# Side-chain replacements in a minibinder against an MmcB family protein

The target is an MmcB family DNA repair protein from Pseudomonadota.

Target sequence: MPSELHDELSTLGAAWLKRNGFTVVATDLTALGCRERADVIGFRSQCSAAIESKVSRADFLADRKKPHRAVGGIGLYRFYICPAGLIGADELPARWGLLYVDGKRVTEVARPRGNTWPGPKGNVAGWAEWQHETDQDAERNVLFSISRRLSLGQPITK

Starting minibinder sequence: MTDEEWLEYIKGISEEEIEEVLERGRKFAKNPDAYSKEELEEILKDLFKINDKLAVLLKNAPDDEELEEFLDKNVVREDEASELIFLIKEKLK

All structures and binding outcomes here are computed predictions, not measurements.

## Mutant 1: D to Y at position 79

D79, in binder helix 4, lies against target T23, R44 and S45 and hydrogen bonds to the side chain and backbone of S45. Tyrosine here is predicted to diminish binding. The mutant cannot be placed reliably on the target, but a bulky, neutral ring probably cannot reproduce the hydrogen bonds of a compact carboxylate. The starting design remains the parent, the best design so far, from which the next mutant is made.

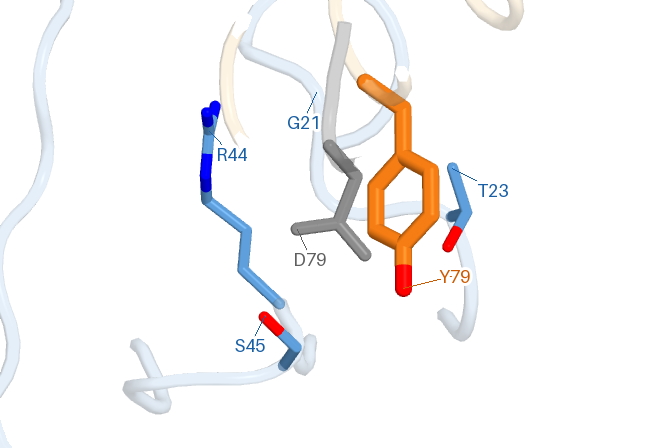
D to Y at position 79 near target G21, T23, R44 and S45, with the old side chain gray, the new one orange and target residues blue. The close-ups each come from a single predicted structure, whose polar contacts are dashed; the description keeps to bonds found in a majority of the models.

## Mutant 2: N to Q at position 51

N51, in binder helix 3, only grazes target N115. With glutamine, computed binding is essentially unchanged. The longer amide reaches the backbone of N115 and forms a hydrogen bond, whose value may be offset by the cost of ordering a more flexible side chain. The replacement is not kept.

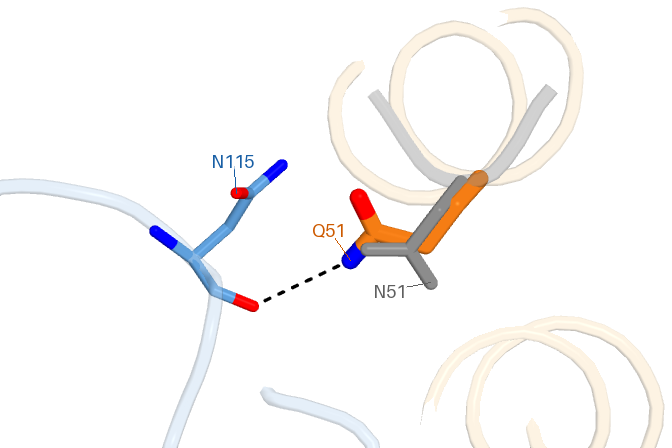
N to Q at position 51, beside target N115.

## Mutant 3: V to T at position 75 and E to L at position 80

Both positions are in binder helix 4. V75 rests against target K18, G21 and T23, while E80 has no lasting target contact. Together the replacements are predicted to boost binding, and this mutant becomes the parent.

T75 stays against G21 and T23 and hydrogen bonds to the backbone of K18, although binder D72 loses its salt bridge to that lysine. Threonine plausibly suits the site because it keeps valine's branched shape while offering a hydroxyl. L80 still makes no steady contact but could affect the helix itself, so neither replacement can take sole credit.

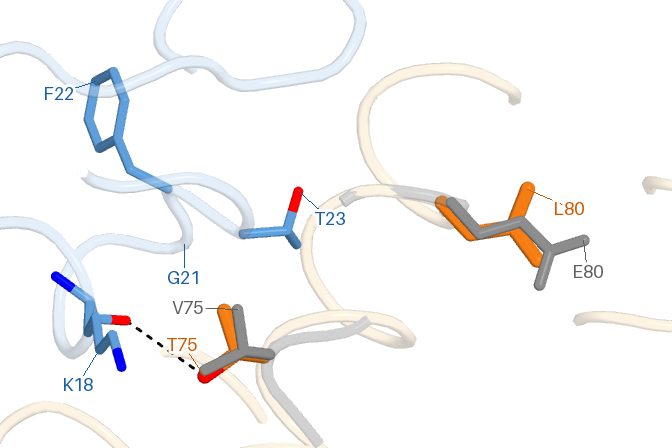
V to T at position 75 and E to L at position 80, with target K18, G21, F22 and T23.

## Mutant 4: S to N at position 82

S82, further along binder helix 4, hydrogen bonds to target R44. Computed binding goes down with asparagine, and the parent stays. No dependable bound structure emerges, though the larger amide may fit poorly where a small hydroxyl meets the arginine.

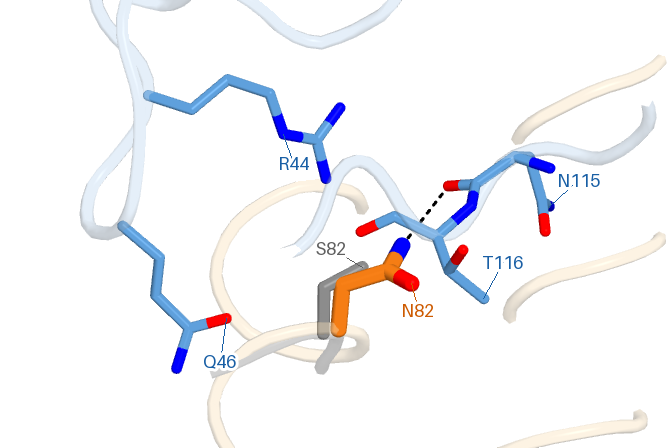
S to N at position 82, with target R44, Q46, N115 and T116.

## Mutant 5: S to D at position 82

Aspartate puts a negative charge where binder S82 hydrogen bonds to the positive target R44. The result is a predicted loss, so serine is retained. The binding geometry is uncertain. Since asparagine and aspartate both fare worse than serine, size or shape probably matters more here than an opposite charge.

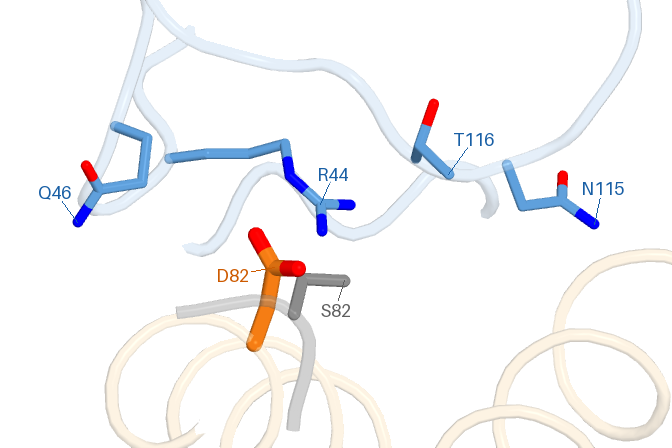
S to D at position 82, with target R44, Q46, N115 and T116.

## Mutant 6: D to E at position 79 and S to D at position 82

In the current parent, binder D79 forms a salt bridge with target R44 alongside its contacts with T23 and S45, and binder S82 hydrogen bonds to the same arginine. This pair is predicted to destabilize the complex severely and is discarded. There is no trustworthy arrangement to inspect. The loss exceeds that from aspartate at 82 alone, suggesting that lengthening residue 79 does additional harm.

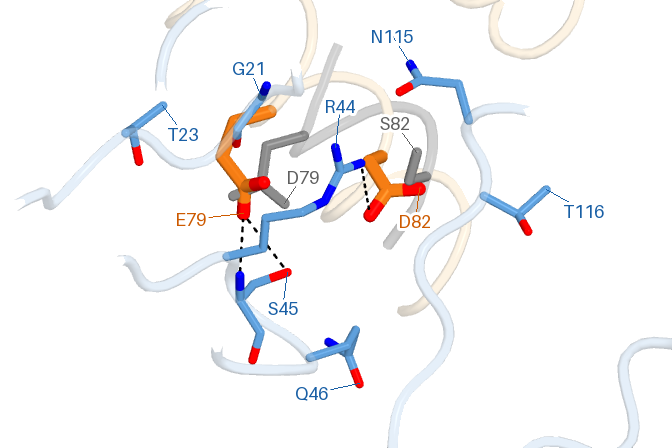
D to E at position 79 and S to D at position 82, with target residues including T23, R44, S45 and T116.

## Mutant 7: L to Q at position 58 and S to D at position 82

L58, in binder helix 3, leans on target R19, while binder S82 hydrogen bonds to target R44. Computed binding goes down, leaving the parent in place. The mutant's position on the target is unresolved. Aspartate at 82 already gives a predicted loss by itself, so this says little about glutamine at 58.

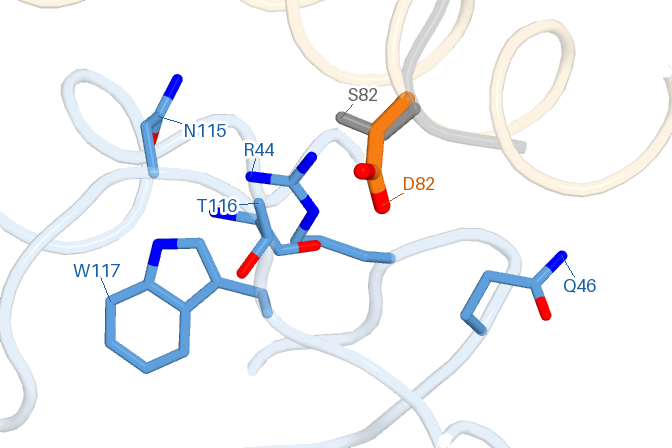
S to D at position 82 in this mutant, with target R44, Q46, N115, T116 and W117.

## Mutant 8: D to H at position 79

Histidine replaces the binder carboxylate that pairs with target R44 and hydrogen bonds to target S45. The predicted loss is large, and D79 stays. As with tyrosine, no reliable complex is obtained. A mostly neutral ring likely gives up the charge pairing and crowds a site suited to a short side chain.

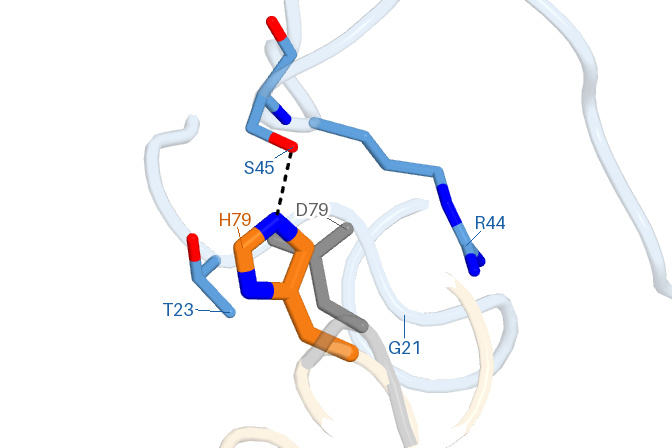
D to H at position 79, with target G21, T23, R44 and S45.

## Mutant 9: D to H at position 63

D63, in the binder loop between helices 3 and 4, makes only glancing contact with target R19. Histidine here is predicted to stabilize the complex and is carried into the new parent.

H63 settles against R19. Elsewhere, binder D72 regains its salt bridge with target K18, and binder F86 loses contact with target G122. The ring may offer the arginine a broader surface than aspartate does, though the shifts elsewhere could also matter.

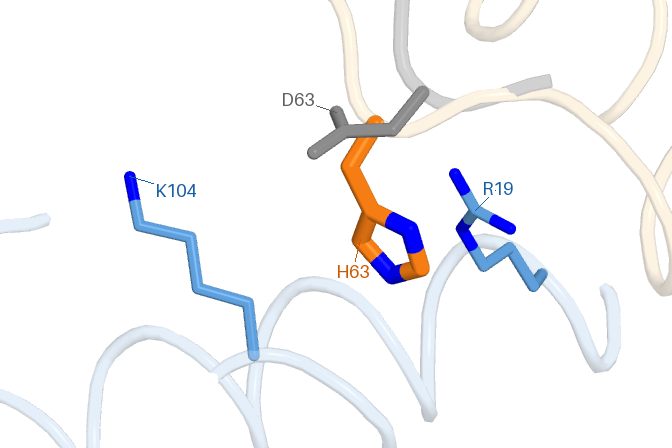
D to H at position 63, with target R19 and K104.

## Mutant 10: N to G at position 60

N60, at the end of binder helix 3, just brushes target R19. Glycine leaves computed binding about level, and the parent is retained. G60 has no persistent target contact, so the asparagine side chain probably contributes little to the interface.

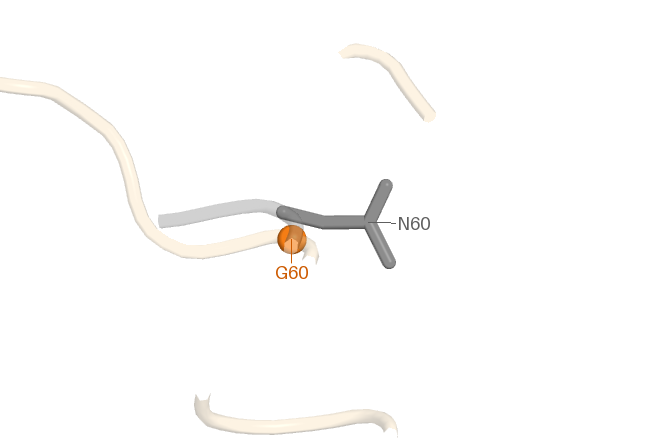
N to G at position 60, with no target residue near enough to be drawn.

## Mutant 11: K to D at position 59 and T to A at position 75

K59, in binder helix 3, forms a salt bridge with target E108 while sitting near the like-charged target R111. Binder T75 hydrogen bonds to the backbone of target K18 and touches G21 and T23. These replacements are predicted to diminish binding sharply, and neither is kept.

The mutant finds no convincing placement. Aspartate could repel E108, and alanine removes both a hydroxyl and some contact surface, but their effects cannot be separated.

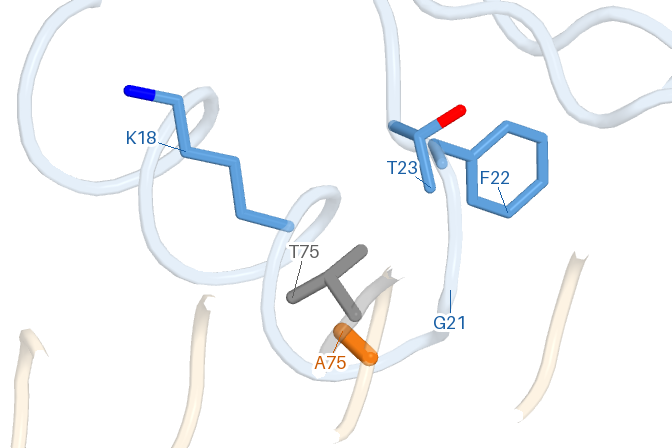
T to A at position 75, with target K18, G21, F22 and T23.

## Mutant 12: E to H at position 78

E78, in binder helix 4, forms a salt bridge with target R44. With histidine, computed binding goes up greatly, and this mutant becomes the parent.

H78 gives up the salt bridge but nestles against target G21 and N115, while its backbone hydrogen bonds to R44. Binder N51 and D52 gain hydrogen bonds to the backbone and side chain of N115, respectively. Binder S82 now touches target T116, and binder K59 is no longer close to target R111. The ring likely lets both helices seat more snugly, with binder D79 still supplying a negative partner for R44.

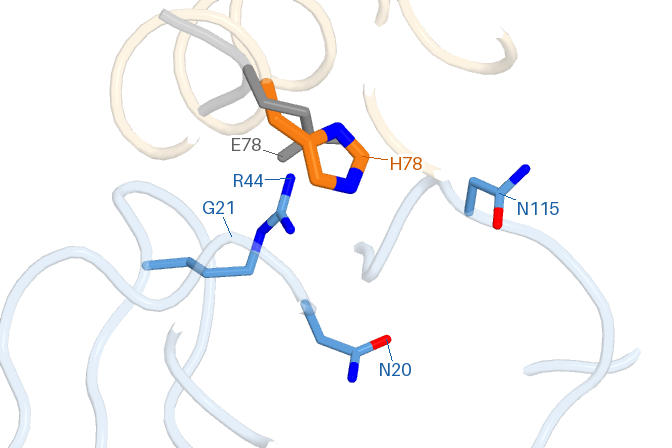
E to H at position 78, with target N20, G21, R44 and N115.

## Mutant 13: D to E at position 79

Glutamate keeps the charge of binder D79 but lengthens the side chain that engages target T23, R44 and S45. A large predicted loss follows, so the parent stands.

E79 hydrogen bonds to T23 and S45 but lacks the salt bridge with R44. Binder T75 loses its contacts with target K18 and T23, and binder H78 leaves target G21. Binder K59 again approaches target R111. New contacts, from binder F48 to target T116 and from K59 to target N115, apparently do not compensate. The extra methylene probably pushes helix 4 out of its preferred seat.

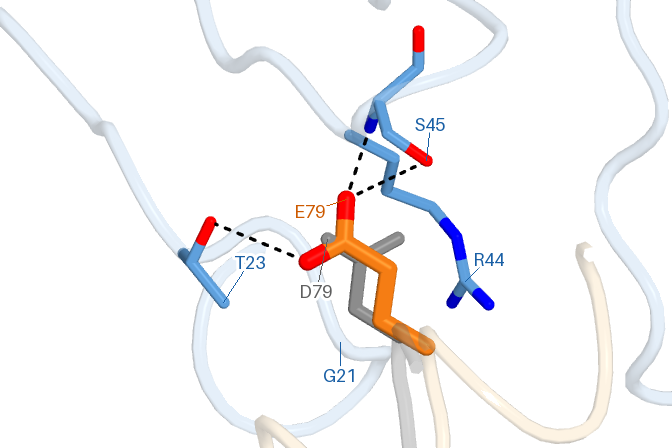
D to E at position 79, with target G21, T23, R44 and S45.

## Mutant 14: K to H at position 59 and P to Q at position 62

Binder K59 pairs with target E108, and the backbone of binder loop residue P62 hydrogen bonds to target R19. Computed binding goes down steeply, and both replacements are dropped. The bound geometry is too uncertain to interpret. Histidine may lack the reach and charge for E108, and losing proline may loosen the loop, so either or both could be responsible.

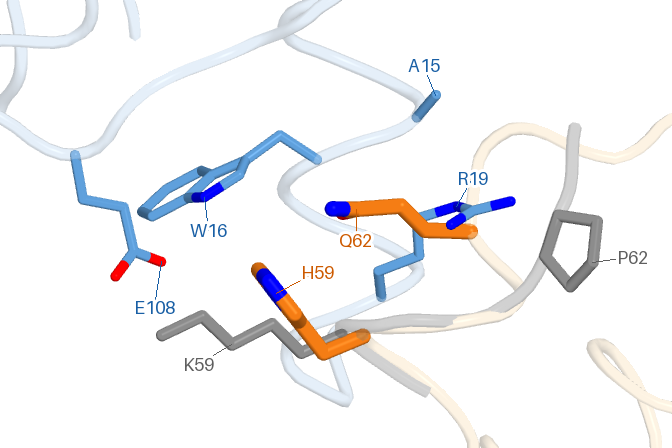
K to H at position 59 and P to Q at position 62, laid onto the parent's pose, with target A15, W16, R19 and E108.

## Mutant 15: L to F at position 58

Binder L58 lies against target R19, and phenylalanine offers a larger hydrophobic group there. The replacement is predicted to destabilize the complex strongly and is not adopted.

F58 still touches R19. Binder H78 leaves target G21 and gains a hydrogen bond to the backbone of target N115, while binder F86 loses contact with target Q46. The rigid ring may tilt the binder, but these modest changes do not fully explain so large a loss.

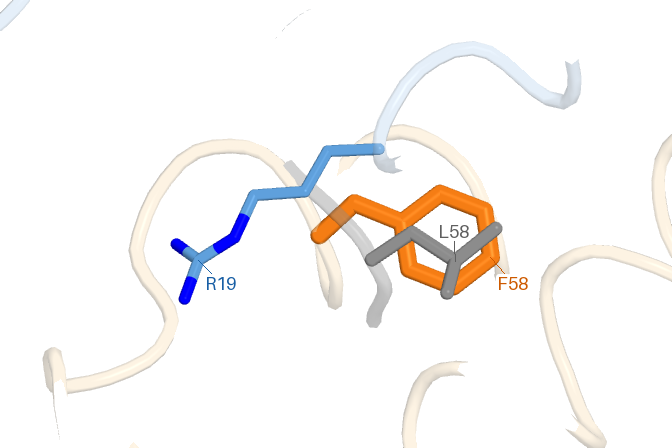
L to F at position 58, beside target R19.

## The resulting design

The best design overall is mutant 12, a large predicted gain over the start, with a confidently modelled interface. It carries D to H at position 63, V to T at position 75, E to H at position 78 and E to L at position 80.

Final sequence: MTDEEWLEYIKGISEEEIEEVLERGRKFAKNPDAYSKEELEEILKDLFKINDKLAVLLKNAPHDEELEEFLDKNTVRHDLASELIFLIKEKLK

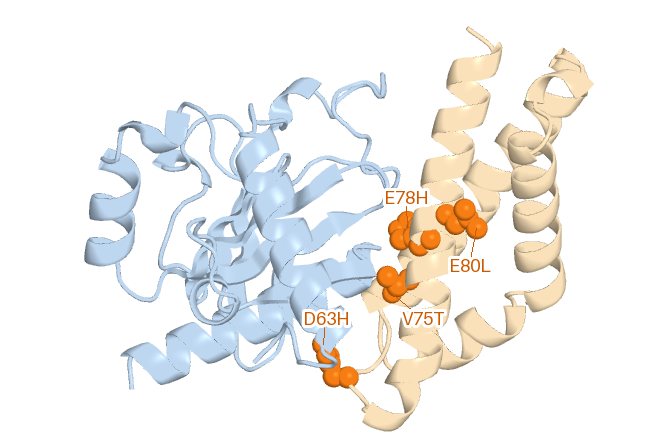
The whole final complex, with the target pale blue, the binder pale orange and side chains that differ from the start as orange spheres.

## What this target wants from a binder

The predictions favor a close, largely polar fit between binder helix 4 and target G21, T23, R44 and S45. Aspartate is preferred at binder position 79, where it engages R44 and S45, and a small serine at 82. At 78, a histidine ring against target G21 and N115 is much preferred to a salt-bridging glutamate. Threonine at 75 reaches the backbone of target K18, although its predicted gain is seen only together with leucine at 80.

On helix 3 and the following loop, the favored binder holds N51, D52 and A55 against target N115, leucine at 58 against target R19, and lysine at 59 opposite target E108. The backbones of binder A61 and P62 also hold R19. Histidine is preferred to aspartate at 63, though its contact with R19 is not a steady feature of the final complex.

The predictions argue against rings or a longer acid at 79, asparagine or aspartate at 82, and phenylalanine at 58. Replacing binder K59, P62 or T75 also looks risky, on evidence from paired replacements only. Glutamine at 51 and glycine at 60 make little difference. Around target R44, the fit of a side chain appears to count for more than added negative charge.